# Designing an antibody Fv against probable glycine cleavage system H protein

Target sequence: MGGQVIEVEVAGVRFLLRKDLRYTESDEWARLEDGVATVGITDFAQKELKDIVGVELPEKGRKVKKGEAVATVESIKATADIYAPLSGEIVDVNEKLLDQPELINDDPYGEGWIFKIKVEDPGEFESLLTPEQYVESVRKRKE

Starting Fv, numbered sequentially along its heavy (H:) and light (L:) chains: VH: QVQLQESGPGLVAPSQSLSITCTVSGFSLTSNKVNWVRQPPGKGLEWLGMINRSGSAYYNSALKSRLSISKDNSKSQVFLKMNSLHTDDTARYYCAREEFAILDYWGQGTTLTVSS VL: DIVLTQSPASLSASVGETVTITCRASGNIKKKLAWYQQKQGKSPQLLVYYADELRDGVPSRFSGSGSGTQYSLKINSLQPDDFGSYYCQHHRSRQRTFGGGTKLEIK

Structure prediction before any mutation:
């Protein structure tokens, strides 16, 4: 089932991270396996958004650059763009989210995955935030 | 001010095709989704489908083989097409803006009569 | 697909009365439910979203409640302007099904 889960608290918000993931400053997570990155939003992000009511998924085959907006999550509170953590090609999307967008709330690191990228440059993955660096990124935003 | 206005042919023969246009103002089709809903005379509301911000469309599963929804962002228009009309497709057809999965603004609707 | 069953299909009431309309879902819709009002000859209008959140500008005599499979719309102190039809709709899935409607008539 993946790596160790850690629980953190920042500014009164408790959230989970996984040690086997890398993160972005815009609250995406990525897991790289055999040249394919699975991408979703963090437990912190889904808690800040509240109940998720819709998702817009990218087209399979789309080529994307790191930092490009590729998906959208809608909650009862806000709409949020989801940015590509890595450059590459969209090879899979989680079509379950079209009917069960709350999987992002219930299981953000598992069944709540959003899309998969065939990675163009593995070096970009090494530049993503570690769990500890992500915690610091959240801490700085909450100050 | 958010407004939606439907326009269509009014009267169509059975087995023909329907084309209805929803013209929107006060919001961009790149910012909001649009839904189609119909109401047969004296009956309830039936959801037909929707088109999202990126142009992907989803349909009522009972009708999807006959429906097509598309849009032109630059003209602020959403199009509903329905093939193989039956007399029980006679209804008032509405377009409505979706925000956060709910229909917050509706057009006044346009009536379609399917009659030989 | 999730089916919504509204009850009653129609009811008669007097100005000043309190009424409750129900919407039962065939599966758990996790409060992903909206209520619409439709007056005779008019387009539907959103009243309540997320089961119990009142749209801005809707009078506080309207209230929604419920969870799981059971939802209600309550109208306190009916006014003449409140008569018409009421529909629930879920957005638990892509199939955005409406209930059959409730016609509220003046007694």
């Amino acid at each position: 089932m993946g790596g160790q889960v850690i629980e953190v608290e920042v500014a009164g918000v408790r959230f989970l991270l996984r040690k086997d993931l890398r993160y972005t400053e815009s609250d995406e997570w990525a897991r790289l396996e055999d040249g394919v990155a699975t991408v979703g939003i963090t437990d912190f992000a889904q808690k800040e958004l509240k109940d998720i009511v819709g998702v817009e998924l990218p087209e399979k085959g789309r080529k994307v650059k790191k930092g490009e907006a590729v998906a959208t999550v809608e909650s009862i509170k806000a709409t949020a763009d989801i940015y590509a953590p890595l450059s590459g090609e969209i090879v899979d999307v989680n079509e379950k989210l079209l009917d069960q967008p709350e999987l992002i709330n219930d299981d953000p690191y598992g069944e709540g995955w959003i899309f998969k990228i065939k990675v163009e440059d593995p070096g970009e993955f090494e530049s993503l935030l570690t769990p500890e660096q992500y915690v610091e990124s959240v801490r700085k935003r909450k100050e | 001010q958010v407004q939606l206005q439907e326009s269509g042919p009014g009267l169509v023969a059975p087995s023909q095709s329907l084309s209805i246009t929803c013209t929107v103002s006060g919001f961009s089709l790149t910012s909001n989704k649009v839904n189609w809903v119909r109401q047969p005379p004296g009956k309830g509301l039936e959801w037909l489908g929707m088109i999202n911000r990126s142009g992907s469309a989803y349909y009522n599963s009972a009708l999807k083989s006959r429906l097509s929804i598309s849009k032109d962002n630059s003209k602020s228009q959403v199009f509903l097409k329905m093939n193989s009309l039956h007399t029980d497709d006679t209804a008032r057809y509405y377009c409505a803006r979706e925000e956060f999965a709910i229909l917050d603004y509706w057009g006044q609707g346009t009536t379609l009569t399917v009659s030989s | 697909d999730i089916v919504l069953t509204q009850s009653p299909a129609s009811l008669s009431a007097s100005v000043g009365e309190t009424v409750t309309i129900t919407c039962r879902a065939s599966g758990n819709i996790k409060k992903k439910l909206a209520w619409y009002q439709q007056k005779q000859g008019k387009s539907p209008q959103l009243l309540v979203y997320y089961a119990d959140e009142l749209r801005d500008g809707v009078p506080s005599r309207f209230s929604g409640s419920g969870s799981g499979t059971q939802y209600s719309l309550k109208i306190n102190s009916l006014q003449p302007d409140d008569f018409g039809s009421y529909y629930c709709q879920h957005h638990r899935s892509r199939q955005r099904t409406f209930g059959g409607g409730t016609k509220l008539e003046i007694k």

Every structure and outcome here comes from computational prediction, and none from an assay.

## Round 1

Is binding diminished by H:Ser54 to Glu, L:Lys32 to Arg and L:Tyr50 to Asp? Yes, it is predicted to fall sharply, so the starting design remains the incumbent, the best so far.

Originally, L:Lys32 binds the target's Glu102 and Ile52 backbone (target residues carry no prefix). L:Tyr50 contacts Asp51 and Ile76, while H:Ser54 grazes Glu56. The variant cannot be placed reliably. New acids near Asp51 and Glu56 may be repelled, but no single mutation can be blamed.

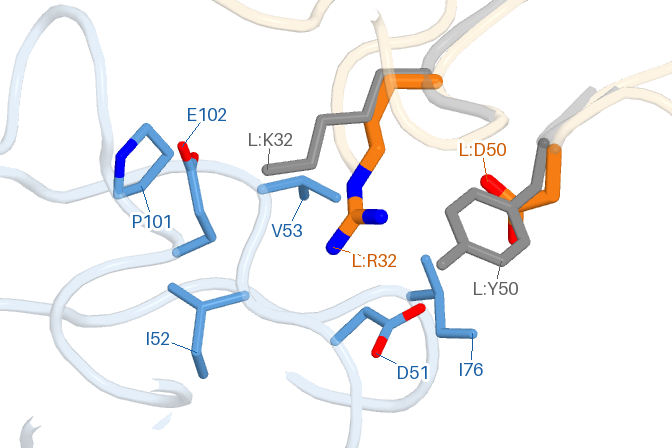
L:Lys32 to Arg and L:Tyr50 to Asp overlaid on the earlier pose, with old side chains gray, new ones orange, and target residues, including Asp51, Ile76 and Glu102, blue. In every panel, a dashed line is a polar contact in that particular model; the text goes by what most predictions agree on, which may be fewer bonds.

## Round 2

Does binding get better or worse with H:Lys33 to His, H:Phe100 to Met and L:Tyr50 to Thr? Much worse, the prediction says, and the incumbent stays.

The mutations remove a lysine that pairs with Glu74, a ring lying against Lys77 and Ala78, and the tyrosine beside Asp51. No dependable pose emerges to show which loss matters.

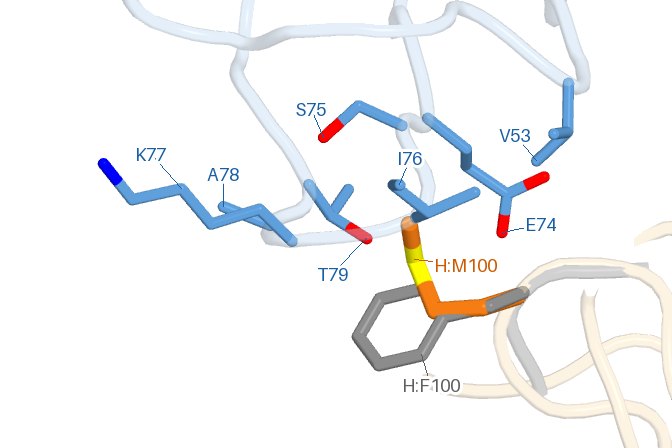
H:Phe100 to Met overlaid on the earlier pose, near Lys77 and Ala78.

## Round 3

What verdict describes the effect on binding of H:Asn52 to Tyr, H:Tyr58 to Ile and H:Phe100 to Arg? Improvement is the prediction, and all three carry forward.

H:Arg100 keeps the packing against Lys77 and Ala78, reaches Glu74, and hydrogen-bonds to the backbone of Ser75 and Ile76. Arginine plausibly suits this target loop because its stem packs while its tip donates hydrogen bonds. H:Tyr52 rests on Glu56 as the asparagine did, and H:Ile58 gives up contact with Leu98. Elsewhere, losses include the salt bridge from L:Lys30 to Asp106. The gain belongs to the trio as a whole.

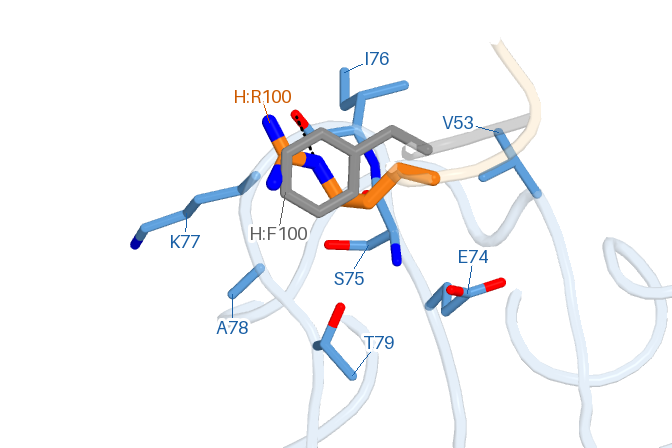
H:Phe100 to Arg beside target residues Glu74 through Ala78.

## Round 4

Does L:Tyr50 to His make the binder stickier? No, it is modelled as far less sticky and is discarded.

The tyrosine hydrogen-bonds to Asp51 and lies against Val53 and Ile76. Histidine yields no trustworthy pose, perhaps because its smaller, more polar ring cannot span both the acid and the hydrophobic pair.

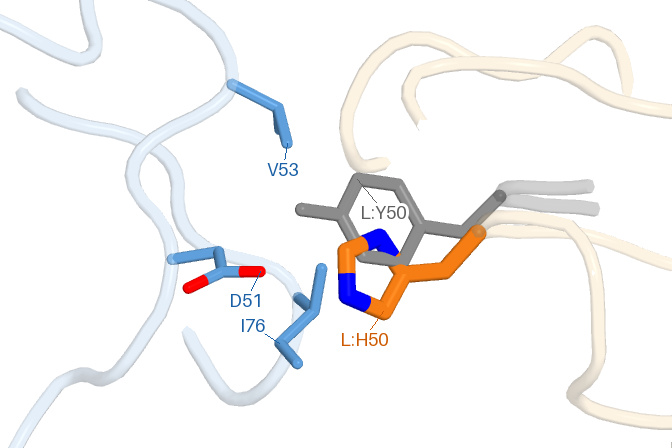
L:Tyr50 to His with Asp51, Val53 and Ile76.

## Round 5

What does H:Tyr52 to Phe do to binding? It greatly weakens predicted binding, so tyrosine stays.

Only a hydroxyl is removed, yet the complex becomes uncertain. The tyrosine's packing against Glu56, which phenylalanine could seemingly supply, does not explain this.

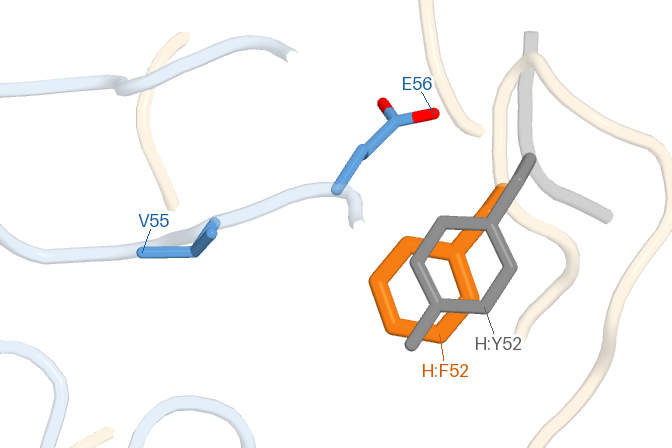
H:Tyr52 to Phe near Val55 and Glu56.

## Round 6

Is binding diminished by H:Ser54 to Arg? No, it is predicted to be enhanced, making this the incumbent.

Serine offers just a backbone hydrogen bond to Glu56. Arginine keeps that, adds a salt bridge to the same acid, packs against it and Ala71, and hydrogen-bonds to Thr72. These gains in CDR-H2 apparently outweigh the nearby positive charge of the target's Arg62.

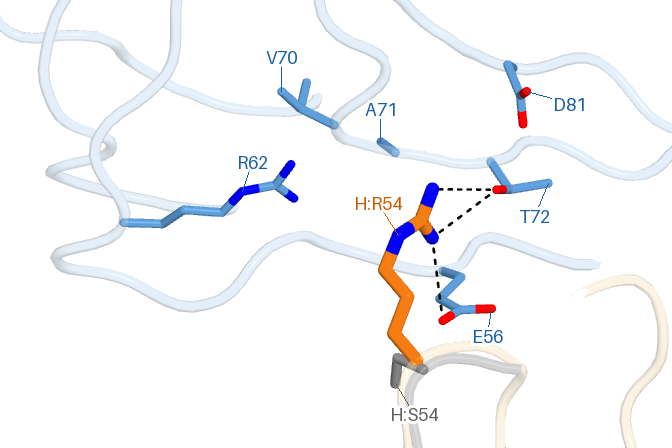
H:Ser54 to Arg among Glu56, Arg62, Ala71 and Thr72.

## Round 7

Does binding get better or worse with L:Ser93 to His? Most likely neither, by the computation, and the incumbent stands.

Serine in this CDR-L3 position only brushes Leu98 and Asp99. Histidine leans on Asp99 and hydrogen-bonds to its backbone, so an added contact need not bring a benefit.

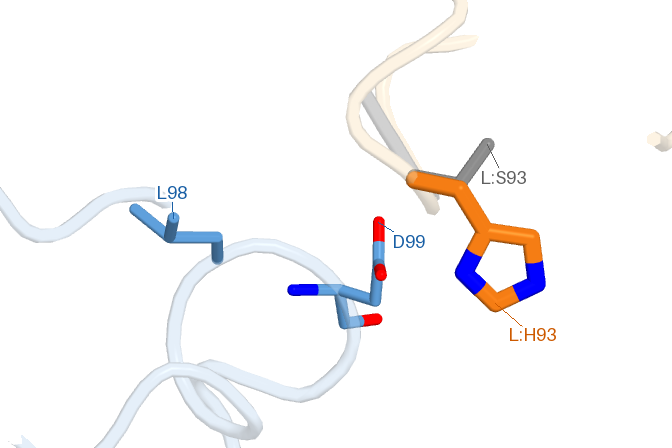
L:Ser93 to His beside Leu98 and Asp99.

## Round 8

What verdict sums up binding after H:Glu98 to His? Decline, and a steep one, is predicted, so glutamate stays.

H:Glu98 sits close to the like-charged Glu74, yet replacing it leaves no credible pose. The target contacts do not explain this. The acid might help organize CDR-H3 or the binder's positive side chains.

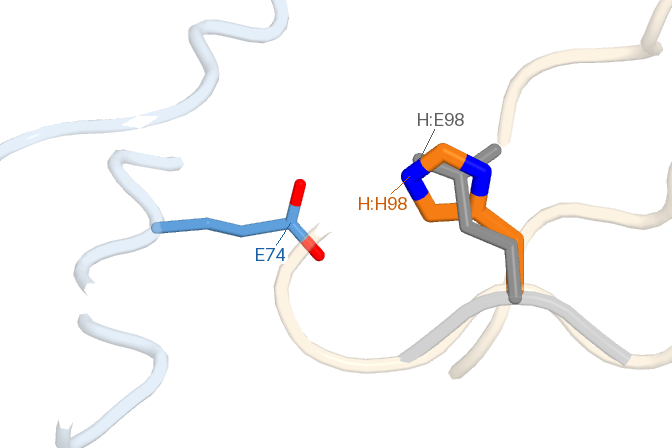
H:Glu98 to His overlaid on the earlier pose, near Glu74.

## Round 9

Do H:Tyr52 to Phe, H:Arg100 to Ile and L:Arg94 to Ser make the binder stickier? No, it is expected to be far less sticky, and none is kept.

Isoleucine cannot reproduce H:Arg100's side-chain hydrogen bonds, nor serine L:Arg94's salt bridge to Asp99. The variant has no reliable placement, but H:Phe52 alone had that effect, so this says little about either arginine.

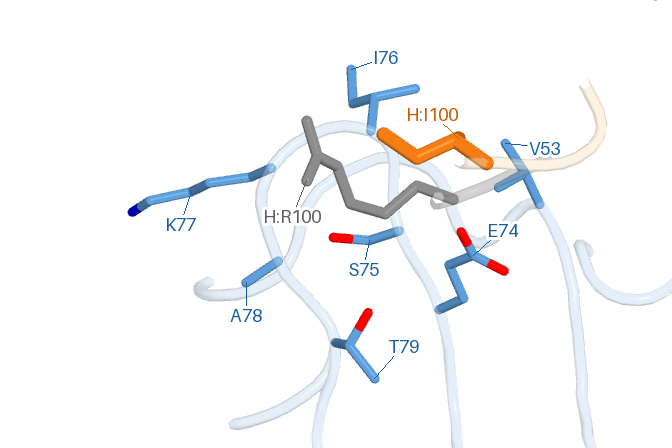
H:Arg100 to Ile beside Ser75, Ile76, Lys77 and Ala78.

## Round 10

What does L:Ser93 to Gly do to binding? It strengthens modelled binding and joins the incumbent.

Like serine, glycine hardly touches the target. Its neighbor L:Arg94, however, gains a backbone-to-backbone hydrogen bond with Leu98. Glycine's flexibility may let the loop settle against this target helix. Meanwhile, H:Arg54 loses its packing and backbone hydrogen bond with Glu56, and H:Arg100 its backbone bond to Glu74.

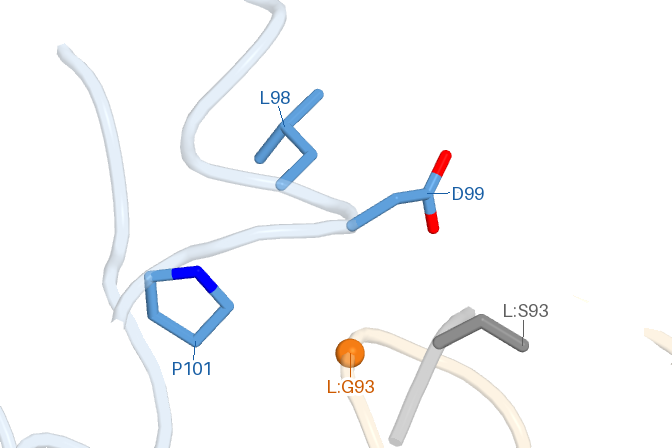
L:Ser93 to Gly near Leu98, Asp99 and Pro101.

## Round 11

Is binding diminished by H:Arg100 to Gln? Yes, predicted binding drops, and arginine stays.

Glutamine hydrogen-bonds to the Lys77 backbone but loses the bonds to Ser75 and Ile76 and the packing against Lys77 and Ala78. Contacts regained by L:Tyr50 and L:His91 do not seem to compensate, suggesting that arginine's reach or charge matters.

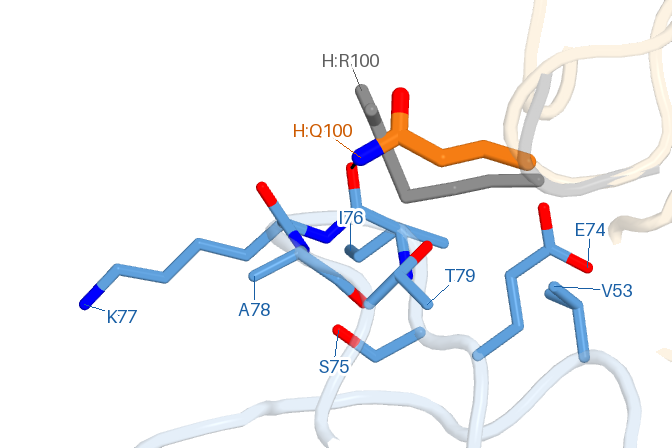
H:Arg100 to Gln beside target residues Ser75 through Ala78.

## Round 12

Does binding get better or worse with L:Lys32 to Asn, L:Tyr50 to Leu and L:Gly93 to Pro? Far worse is the computed answer, leaving the incumbent in place.

No convincing complex forms. Asparagine lacks the charge to pair with Glu102, leucine replaces the ring against Ile76, and proline stiffens a flexible spot. Any of these could contribute.

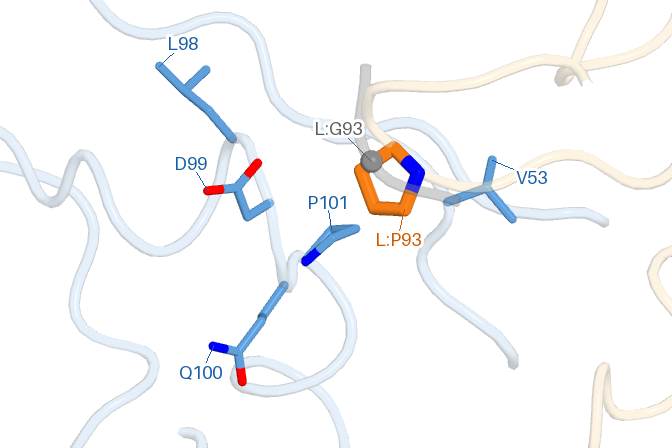
L:Gly93 to Pro near Val53, Leu98, Asp99 and Pro101.

## Round 13

What happens to binding with H:Arg100 to Gly? Decline, according to the prediction, so the mutation is dropped.

Glycine makes a backbone hydrogen bond to Glu74 but has no side chain to grip Ser75 through Ala78. As with glutamine, L:Tyr50 regains Asp51 and L:His91 packs against Val53, apparently without covering the loss.

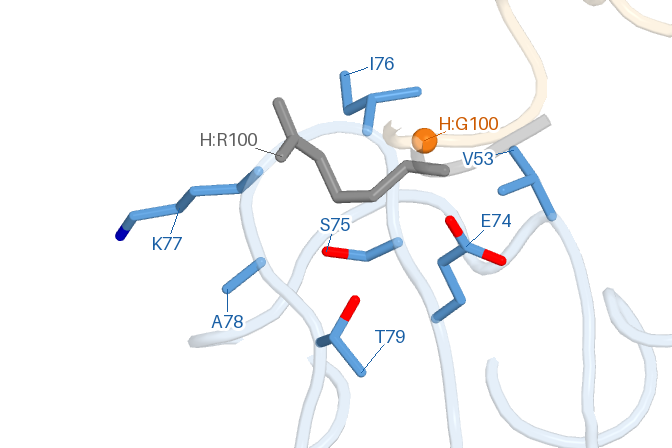
H:Arg100 to Gly beside target residues Glu74 through Ala78.

## Round 14

Does L:Arg92 to Lys make the binder stickier? No, it is modelled as about equally sticky, and arginine is retained.

The shorter lysine only skims Asp99 and Glu102. The salt bridge to Glu102 disappears, as does L:Lys30's packing there. That bridge may be dispensable because L:Lys32 also pairs with this acid.

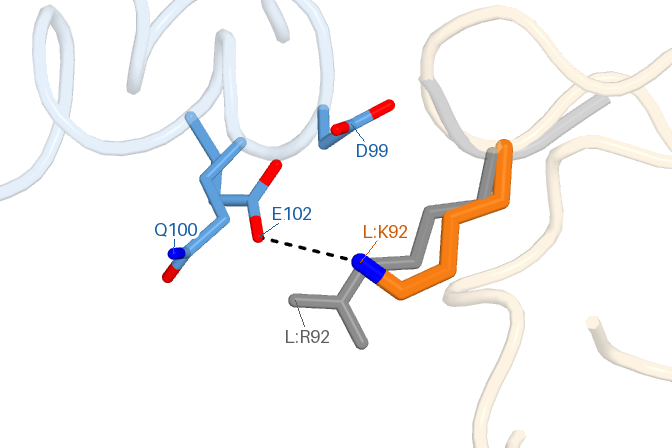
L:Arg92 to Lys near Asp99, Gln100 and Glu102.

## Round 15

What do H:Arg53 to His, H:Arg100 to Thr and L:His91 to Phe do to binding? They weaken predicted binding severely and are set aside.

H:His53 trades salt bridges with Glu56 and Glu74 for hydrogen bonds to Thr72 and Asp81, while H:Arg54 loses its bond to Thr72. H:Thr100 still lies against the target loop but no longer bonds to its backbone. L:Phe91 makes fuller contact with Val53. The new contacts probably cannot replace those of the two arginines, though the mutations' effects are not separable.

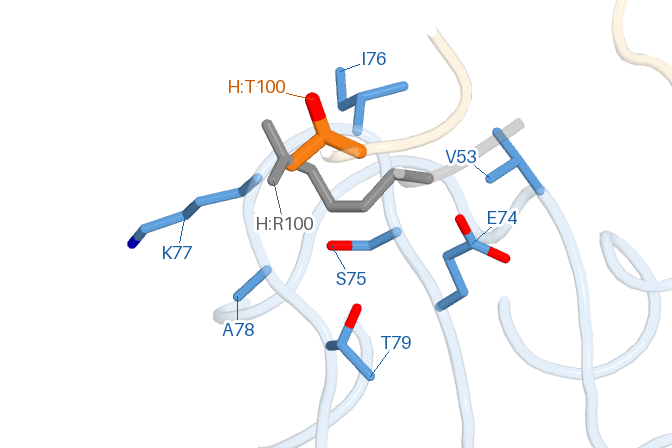
H:Arg100 to Thr beside Ile76, Lys77 and Ala78.

## Round 16

Is binding diminished by L:Gly93 to Asp? Yes, it is expected to weaken, so glycine stays.

Where glycine scarcely made contact, aspartate presses against Asp99, and L:Arg94 loses its backbone bond with Leu98. A shifted loop or the meeting of two acids may outweigh the contacts that H:Arg53 and H:Arg54 gain with Glu56.

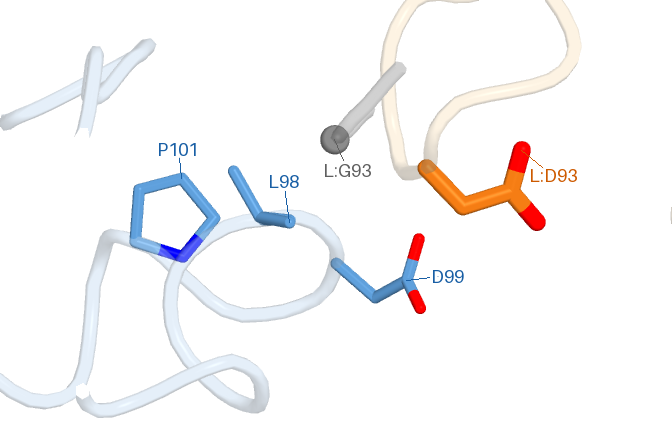
L:Gly93 to Asp near Leu98, Asp99 and Pro101.

## What this target wants

The best design is the incumbent from round 10, predicted to bind far better than the start, with moderate confidence in its interface. It carries H:Asn52 to Tyr, H:Ser54 to Arg, H:Tyr58 to Ile, H:Phe100 to Arg and L:Ser93 to Gly.

Final sequence: VH: QVQLQESGPGLVAPSQSLSITCTVSGFSLTSNKVNWVRQPPGKGLEWLGMIYRRGSAIYNSALKSRLSISKDNSKSQVFLKMNSLHTDDTARYYCAREERAILDYWGQGTTLTVSS VL: DIVLTQSPASLSASVGETVTITCRASGNIKKKLAWYQQKQGKSPQLLVYYADELRDGVPSRFSGSGSGTQYSLKINSLQPDDFGSYYCQHHRGRQRTFGGGTKLEIK

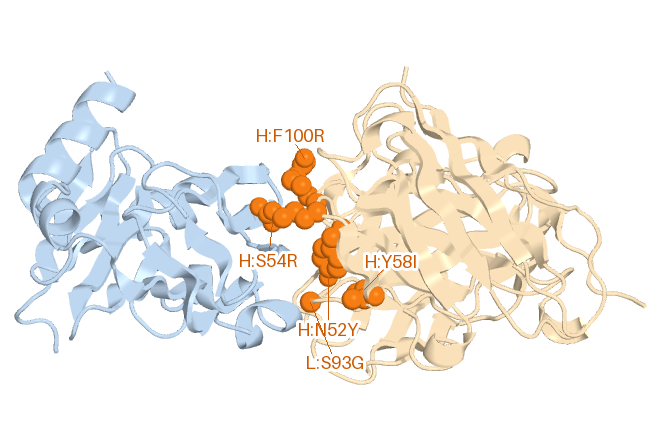
The final complex, with the target pale blue, the binder pale orange and the mutated side chains as orange spheres.

The predictions favor long, positive side chains facing the target's acids: H:Lys33, H:Arg53 and H:Arg54 at Glu56 and Glu74, L:Lys32 at Glu102, and L:Arg94 at Asp99. Of these, only H:Arg54 is tested alone. They also favor H:Arg100 for bonding to the loop backbone, tyrosines at H:52 and L:50, and a flexible glycine at L:93, while L:92 accepts lysine or arginine.

They argue against shortening H:Arg100, putting an acid at L:93, swapping either tyrosine for a similar ring, or replacing H:Glu98 merely because its charge looks misplaced.